Side-chain replacements in a nanobody directed at Clostridium MinC

A loop phenylalanine is the most distinctive residue of this site on MinC, a septum formation inhibitor from Clostridium. Beside it lie strands bearing aromatic, aliphatic and acidic side chains. All structures and binding effects described here are computed, and none is measured.

Target sequence: MRRTVRSGQIINYPGNIVIIGDVNAGSEIYADGNIIVLGALKGYAHAGFGGNSKAIVAAFYLQPEILQIANVMTRSPEGSDKPQYPEVARVKGGTIIVEPYLPNKFI

Starting nanobody: QVQLQESGGGLVQAGGSLRLSCVASGRIDDSWTMVWFRQAPGKERKFVAAILGGRINYAESVKGRFTISRDNAKNTVHLQMNSLKPEDTAVYYCHSSHPKLAADYWGKGTQVTVSS

Modelled complex:
Amino acid sequence: MRRTVRSGQIINYPGNIVIIGDVNAGSEIYADGNIIVLGALKGYAHAGFGGNSKAIVAAFYLQPEILQIANVMTRSPEGSDKPQYPEVARVKGGTIIVEPYLPNKFI
Amino acid sequence: QVQLQESGGGLVQAGGSLRLSCVASGRIDDSWTMVWFRQAPGKERKFVAAILGGRINYAESVKGRFTISRDNAKNTVHLQMNSLKPEDTAVYYCHSSHPKLAADYWGKGTQVTVSS
Repeated sequence: MRRTVRSGQIINYPGNIVIIGDVNAGSEIYADGNIIVLGALKGYAHAGFGGNSKAIVAAFYLQPEILQIANVMTRSPEGSDKPQYPEVARVKGGTIIVEPYLPNKFI
Repeated sequence: QVQLQESGGGLVQAGGSLRLSCVASGRIDDSWTMVWFRQAPGKERKFVAAILGGRINYAESVKGRFTISRDNAKNTVHLQMNSLKPEDTAVYYCHSSHPKLAADYWGKGTQVTVSS
């Protein structure tokens, strides 16, 4: 998807989604699989709909209002108002963890 | 604030059917993710079925036998369980979530026992 997702817009996609652009505050992204934002993710994101706890959420600037992967929800990644690196969120040990993106590991 | 109450569980012979209901105390519409999980004794909780808007997903072990549906007018989600097997014996839990509303609620569960 090559566009900005504006506040009030809802995207619900069956599978993995790649957004080339920003996901603005107040927008909502739902996917059965992974959510990859080549830009800023500032809205609401739910990856792994349907029990897929192995799904990830990644962005150049991961700043979600609320992030959900499968049935695990968190408000914001720990540690920053200002993202310093591209980041990947995933479920580990029943909680969502956020890690810097390592170039040879994902996407 | 939403409270979820499951019902419709019970004892059934293998090959039989049950219909579970999950009634929400507040408004739940197509923007809410509703999920059925089940937990057998001594096992971890496992995904069964989910519905969000027009999209439905099932665990492979229940495809073709179980059907999830929702009735927004009654704030209710159903799980129709057909061709039940002893392996389906578990406590069935309803879960609702809405990221934008910071909502994440669990029901207390309903027991389903399938005898051979």

Numbering runs sequentially along each chain, without an antibody scheme. In the starting model, binder CDR1 and CDR2 gather around that phenylalanine, target Phe49. CDR3 lies across the strands carrying target Tyr30, Tyr44, Gln68 and Met73, and the framework meets target Gly50, Gly51 and Asn71. Every replacement is in the binder, and each mutant is compared with the template, meaning the best design up to that point.

Mutant 1. Alanine is put in place of Ser31 in CDR1, with lysine in place of Ser97 and proline in place of Ala103 in CDR3. Ser31 has no steady contact, Ser97 hydrogen-bonds to target Gln68, and Ala103 grazes target Met73. The mutant comes out far behind in the prediction. No reliable binding pose emerges, and the result cannot be assigned to any one replacement.

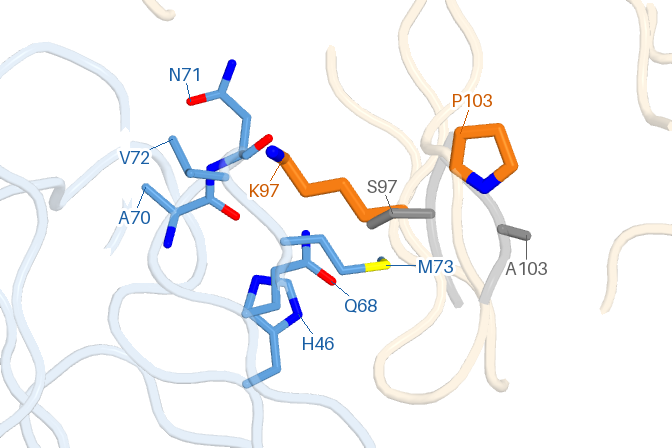
Lys97 and Pro103 are overlaid on the template pose near target Gln68, Asn71 and Met73, with old side chains gray, new ones orange and target residues blue. Dashes in these pictures mark polar contacts in a single prediction; the text follows the consensus of the predictions, so the two can differ.

Mutant 2. The only replacement is proline in place of Ala103, at the edge of target Met73. Predicted binding is sharply reduced. The complex again cannot be modelled with confidence, so this proline would suffice to account for mutant 1. Because alanine contributes so little contact, the likely cause is proline's restriction of the CDR3 backbone.

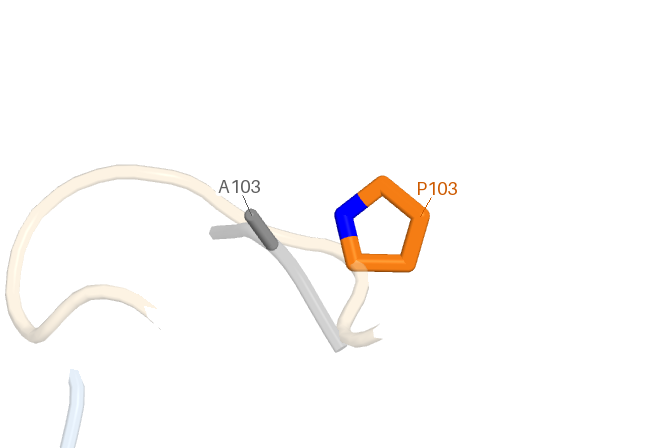
Proline in place of Ala103 is overlaid on the template pose, with no target residue close enough to be drawn.

Mutant 3. This mutant carries valine in place of Ala50, tryptophan in place of Arg55 and proline in place of Asp104. Ala50 rests on target Phe49, Arg55 contacts target Pro14 and forms a salt bridge with Asp32, and Asp104 lies against target Met73. The combination is predicted to be severely damaging. Its pose is uncertain; the missing charge pair, crowding at Phe49 and a stiffened CDR3 are all possible causes.

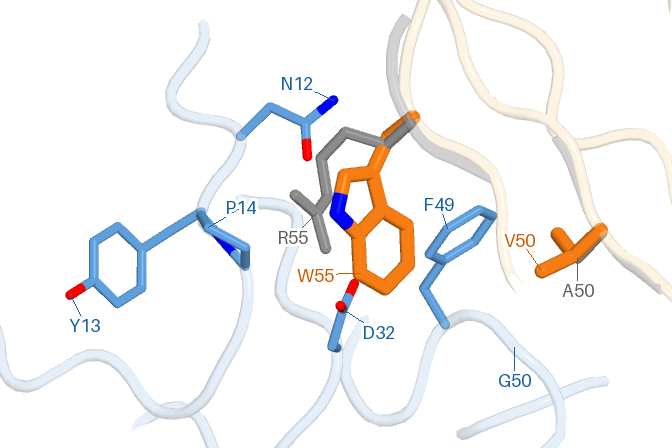
Trp55 and Val50 are overlaid on the template pose near target Pro14, Asp32 and Phe49.

Mutant 4. CDR3 receives asparagine in place of Ser97, leucine in place of Pro99 and phenylalanine in place of Ala102. Ser97 bonds to target Gln68, Pro99 sits against target Tyr30, Tyr44 and Gln68, and Ala102 only brushes target Ile66, Met73 and Arg75. Computed binding goes up, and this mutant becomes the template.

Asn97 keeps the hydrogen bond. Leu99 contacts target Tyr30, Tyr44, Ala45 and Ile66, while Phe102 settles onto Ile66, Met73, Thr74 and Arg75. Better filling of this largely nonpolar surface probably outweighs the loss of peripheral contacts with target Pro14, His46 and Asn71, although the credit belongs to the replacements jointly.

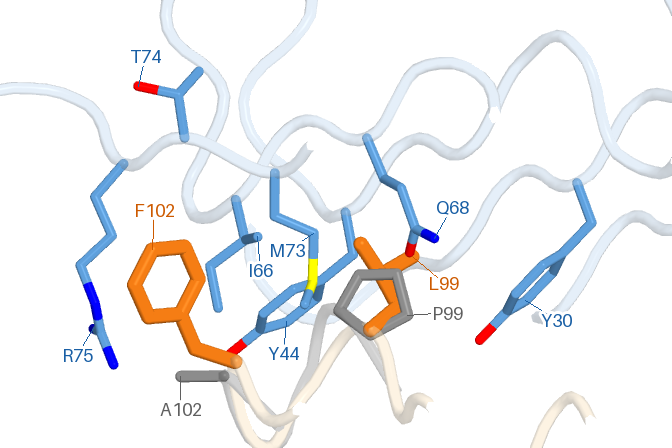
Leu99 and Phe102 are shown with target Tyr30, Tyr44, Ile66, Met73 and Arg75.

Mutant 5. Lysine in place of His98 and tyrosine in place of Leu101 accompany arginine in place of Phe102. His98 and Leu101 lightly touch target Met73 and Arg75, respectively, and Phe102 covers the patch from target Ile66 to Arg75. These replacements are expected to reduce affinity greatly. No dependable pose is found. A positive charge beside target Arg75 is a plausible liability, but its effect is not isolated.

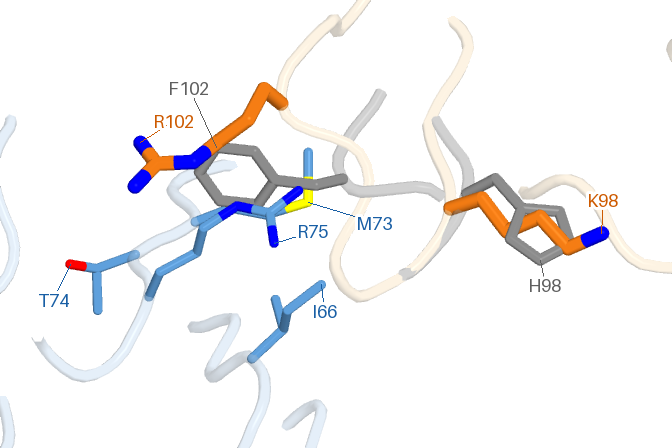
Arg102 and Lys98 are overlaid on the template pose near target Ile66, Met73, Thr74 and Arg75.

Mutant 6. Glutamate is introduced in place of Phe102, whose ring lies on target Ile66, Met73, Thr74 and Arg75. The mutant comes out behind in the prediction. Glu102 forms a salt bridge with Arg75 and still touches Ile66 and Met73, but not Thr74; binder Asn97 gains contact with Met73 as Asp104 loses it. The charge pair apparently does not compensate for removing a ring from nonpolar neighbors.

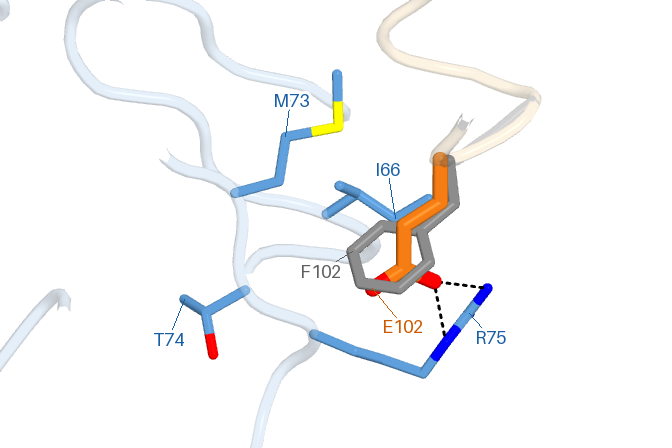
Glutamate in place of Phe102 is shown with target Ile66, Met73, Thr74 and Arg75.

Mutant 7. The replacements are lysine in place of Asn57 and valine in place of His98. Asn57 contacts target Phe49 and Gly50 and hydrogen-bonds to the Phe49 backbone, while His98 skims target Met73. Predicted binding is reduced. Lys57 trades the backbone bond for a salt bridge with target Asp32, and Val98 remains marginal. The trade may be a poor one because binder Arg55 already pairs with Asp32, though the valine could also be responsible.

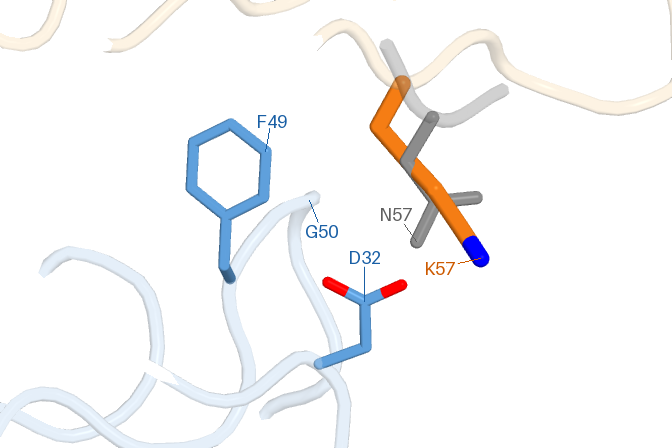
Lysine in place of Asn57 is shown with target Asp32, Phe49 and Gly50.

Mutant 8. Serine is placed at position 50 instead of alanine, with proline in place of Leu99 and leucine in place of Phe102. Ala50 meets target Phe49, and the two CDR3 residues flank target Ile66. Computed binding goes down steeply, and the pose becomes unreliable. Proline is the starting residue at 99, so its return alone is an unlikely explanation. Less nonpolar contact in both loops at once may be the cause.

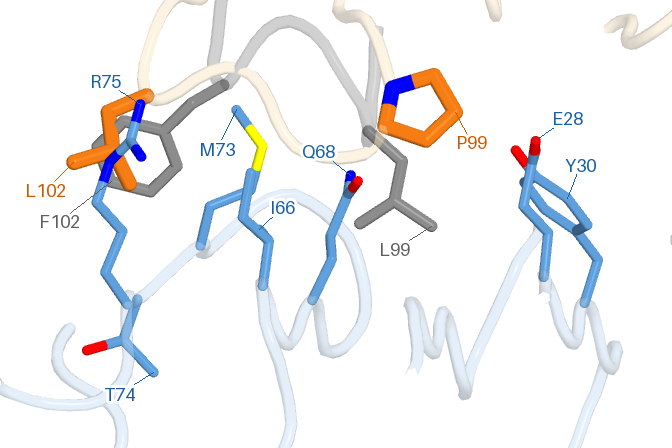
Pro99 and Leu102 are overlaid on the template pose near target Tyr30, Ile66, Met73 and Arg75.

Mutant 9. CDR2 takes glycine in place of Leu52, aspartate in place of Gly54 and valine in place of Arg55. Leu52 contacts target Tyr30 and Phe49, and Gly54 has no steady partner. In this template Arg55 touches target Phe49, pairs with Asp32 and hydrogen-bonds to Asn12 and the Tyr13 backbone. The set is predicted to be highly damaging. No trustworthy complex is obtained, plausibly because the loop gives up both packing and polar contacts while turning more negative near Asp32.

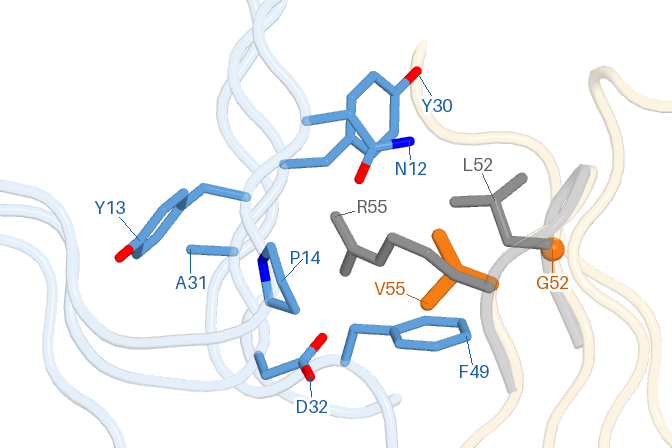
Val55 and Gly52 are overlaid on the template pose near target Asn12, Tyr30, Asp32 and Phe49.

Mutant 10. Arginine stands in place of Asn97, the hydrogen-bond partner of target Gln68. Predicted binding is much reduced, with no well-defined pose. Serine and asparagine both make this bond, whereas arginine here and lysine in mutant 1 accompany loss of the pose. The position probably lacks room for a long, charged side chain.

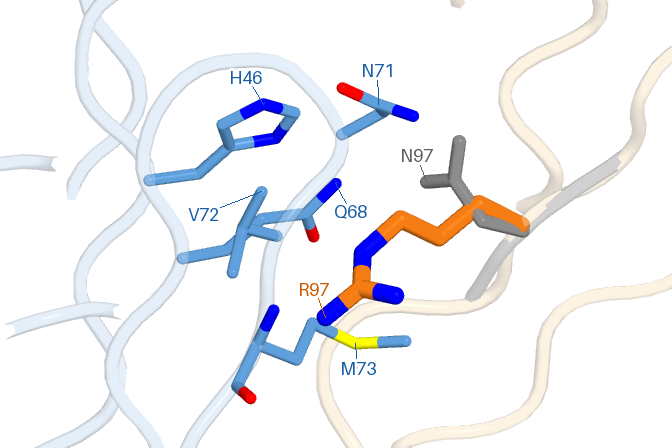
Arginine in place of Asn97 is overlaid on the template pose near target His46, Gln68, Asn71 and Met73.

Mutant 11. This mutant has tyrosine in place of Lys100, which lies along target Tyr44 and forms a salt bridge with Glu28. It falls far behind in the prediction. Tyr100 still touches Tyr44, and binder Leu99 gains contact with target His46, but the Glu28 interaction disappears. That salt bridge therefore appears to be a major anchor for CDR3.

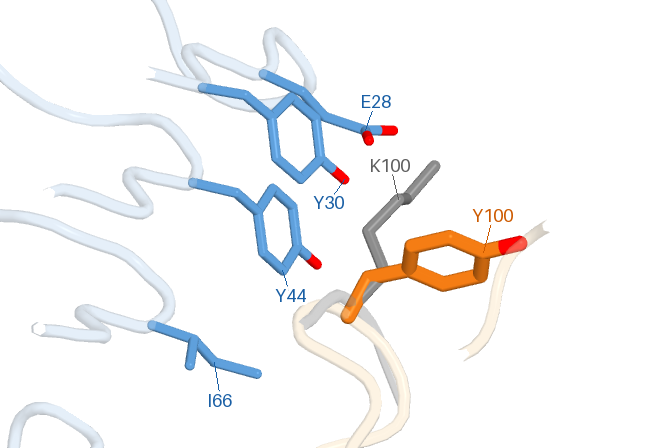
Tyrosine in place of Lys100 is shown with target Glu28, Tyr30, Tyr44 and Ile66.

Mutant 12. Serine in place of Asp29 in CDR1 is combined with leucine in place of Ile51 in CDR2. Asp29 has no steady contact, and Ile51 just reaches target Phe49. The pair is expected to enhance affinity and is carried forward in the template. Ser29 and Leu51 engage the target no more than their predecessors do, so their contacts do not explain the gain.

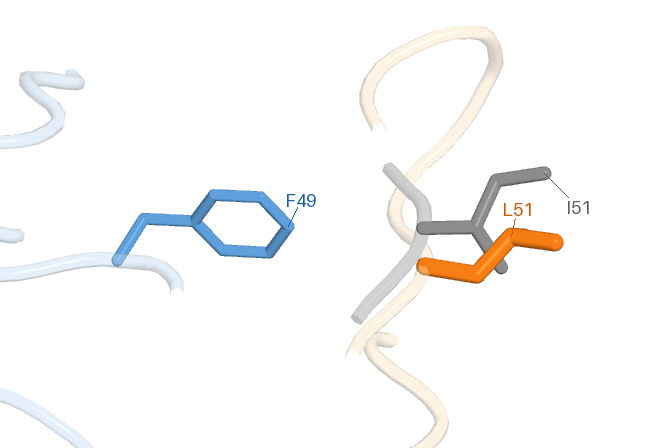
Leucine in place of Ile51 is shown with target Phe49.

Mutant 13. Tryptophan is introduced in place of Phe102, over target Ile66, Met73, Thr74 and Arg75. Computed binding goes down by a wide margin. Trp102 touches the same residues, but the template's hydrogen bond between binder Asn57 and target Asp32 is lost. The larger ring may shift the whole nanobody, although the local contacts do not account for so large a drop.

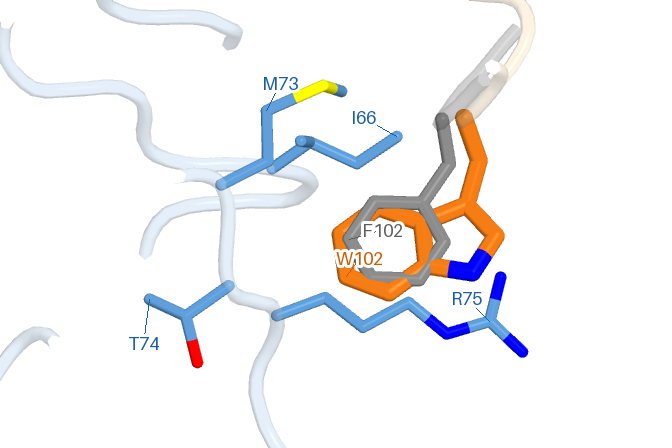
Tryptophan in place of Phe102 is shown with target Ile66, Met73, Thr74 and Arg75.

Mutant 14. The single replacement is arginine in place of Leu52, which rests against target Tyr30 and Phe49. It is predicted to be advantageous, and the mutant becomes the template. Arg52 preserves both aromatic contacts and adds a hydrogen bond to target Asn12. Its long chain can evidently pack much as leucine does, while its charged tip may suit the neighboring rings and polar rim.

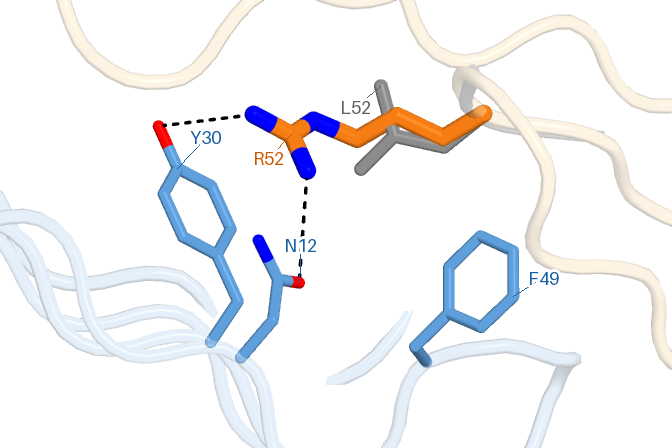
Arginine in place of Leu52 is shown with target Asn12, Tyr30 and Phe49.

Mutant 15. Proline in place of Leu51 and valine in place of Ile56 are joined by phenylalanine in place of Leu99. The first two positions have only glancing contact with target Phe49, while Leu99 now touches target Tyr30, Tyr44, Ala45, His46 and Ile66. Predicted binding is greatly reduced, and the docking is uncertain. Proline may distort the base of CDR2, or the ring may crowd position 99; the effects are not separated.

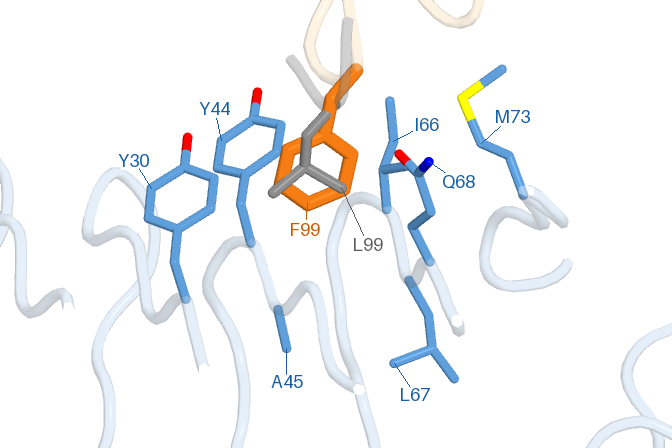
Phenylalanine in place of Leu99 is shown with target Tyr30, Tyr44, Ala45, Ile66 and Gln68.

Mutant 16. Lysine is put in place of Arg52, which contacts target Tyr30 and Phe49 and bonds to Asn12. The replacement is predicted to be tolerated, with essentially no change, and the template keeps arginine. Lys52 retains the aromatic contacts without the hydrogen bond. The advantage over leucine thus probably comes from length and positive charge more than from the bond to Asn12.

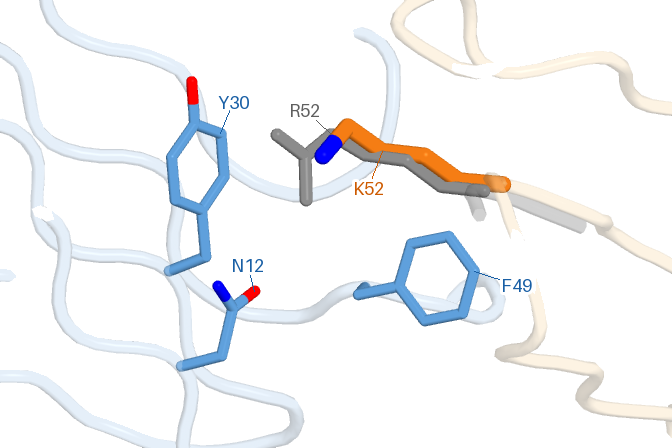
Lysine in place of Arg52 is shown with target Asn12, Tyr30 and Phe49.

Mutant 17. This mutant has tyrosine in place of Trp32, leucine in place of Arg52 and phenylalanine in place of Leu99. Binder Trp32 has no steady contact, Arg52 engages target Asn12, Tyr30 and Phe49, and Leu99 occupies the patch around target Tyr44. It comes out far behind in the prediction. Tyr32 stays off the target, Leu52 keeps only Phe49, and binder Asn57 loses its bond to target Asp32. Phe99 extends to target Leu67 and Gln68, so broader contact is no guarantee of predicted improvement. Undoing mutant 14 probably explains part of the decline.

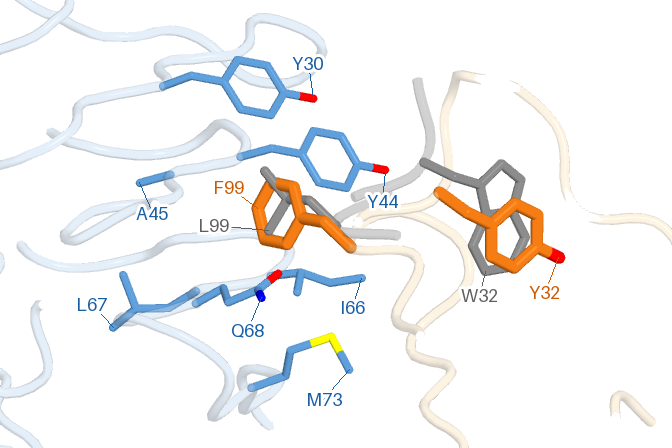
Phe99 and Tyr32 are shown with target Tyr30, Tyr44, Ile66, Leu67 and Gln68.

Mutant 18. Leucine in place of Thr33 is paired with methionine in place of Leu99. Thr33 lies against target Phe49, and Leu99 against target Tyr30, Tyr44, Ala45, His46 and Ile66. The pair is expected to reduce affinity. Both new residues keep these contacts, and Met99 also reaches target Gln68. The contacts offer no clear explanation, though methionine's greater flexibility could carry a cost.

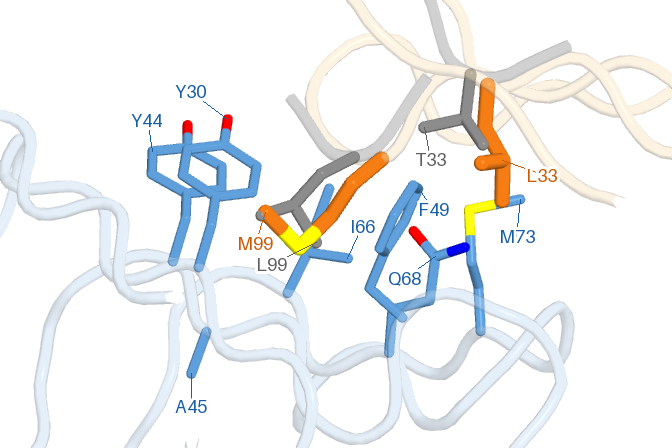
Met99 and Leu33 are shown with target Tyr30, Tyr44, Phe49, Ile66 and Gln68.

Mutant 19. CDR3 receives serine in place of Asn97, glycine in place of Leu99 and serine in place of Lys100. The old residues provide, respectively, the bond to target Gln68, the packing around target Tyr44 and the salt bridge to target Glu28. Computed binding goes down heavily, and no credible pose remains. Serine makes the Gln68 bond in the starting design, so the lost packing and charge pair are the likelier causes.

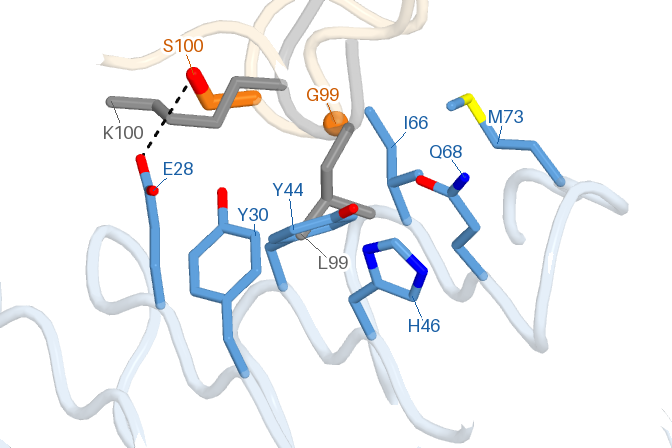
Gly99 and Ser100 are overlaid on the template pose near target Glu28, Tyr30, Tyr44 and Ile66.

The best design overall is mutant 14, which combines Ser29, Leu51, Arg52, Asn97, Leu99 and Phe102. It comes out far ahead of the starting nanobody in the prediction, and its interface is modelled with confidence.

Final sequence: QVQLQESGGGLVQAGGSLRLSCVASGRISDSWTMVWFRQAPGKERKFVAALRGGRINYAESVKGRFTISRDNAKNTVHLQMNSLKPEDTAVYYCHSNHLKLFADYWGKGTQVTVSS

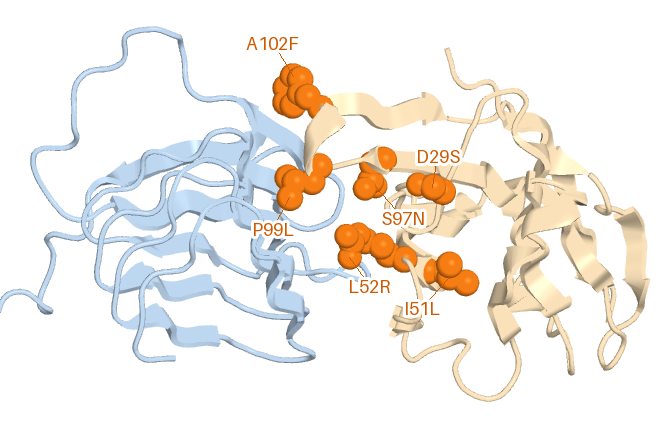
The final complex is shown with the target pale blue, the binder pale orange and the side chains that differ from the start as orange spheres.

For this target, the predictions favor a CDR3 that joins fitted nonpolar side chains to specific polar anchors. Binder position 99 is best served by leucine against target Tyr30, Tyr44 and Ile66, and position 102 by phenylalanine over target Ile66, Met73 and Arg75. Position 100 calls for lysine opposite target Glu28, and position 97 for a small, neutral hydrogen-bond partner for target Gln68.

Around target Phe49, the favored arrangement has arginine or lysine at binder position 52. It retains Thr33 and Ala50, along with Arg55 and Asn57 facing target Asp32, although these are varied only in combinations. Framework Phe37 and Phe47 complete the interface but are untested.

The predictions argue against proline at 103, arginine at 97, tyrosine at 100, and glutamate or tryptophan at 102. Phenylalanine or methionine at 99 and lysine at 57 appear only in combined mutants with reduced predicted binding and warrant caution. Extra bulk or a new salt bridge does not reliably improve predicted binding when it displaces a side chain that already fits.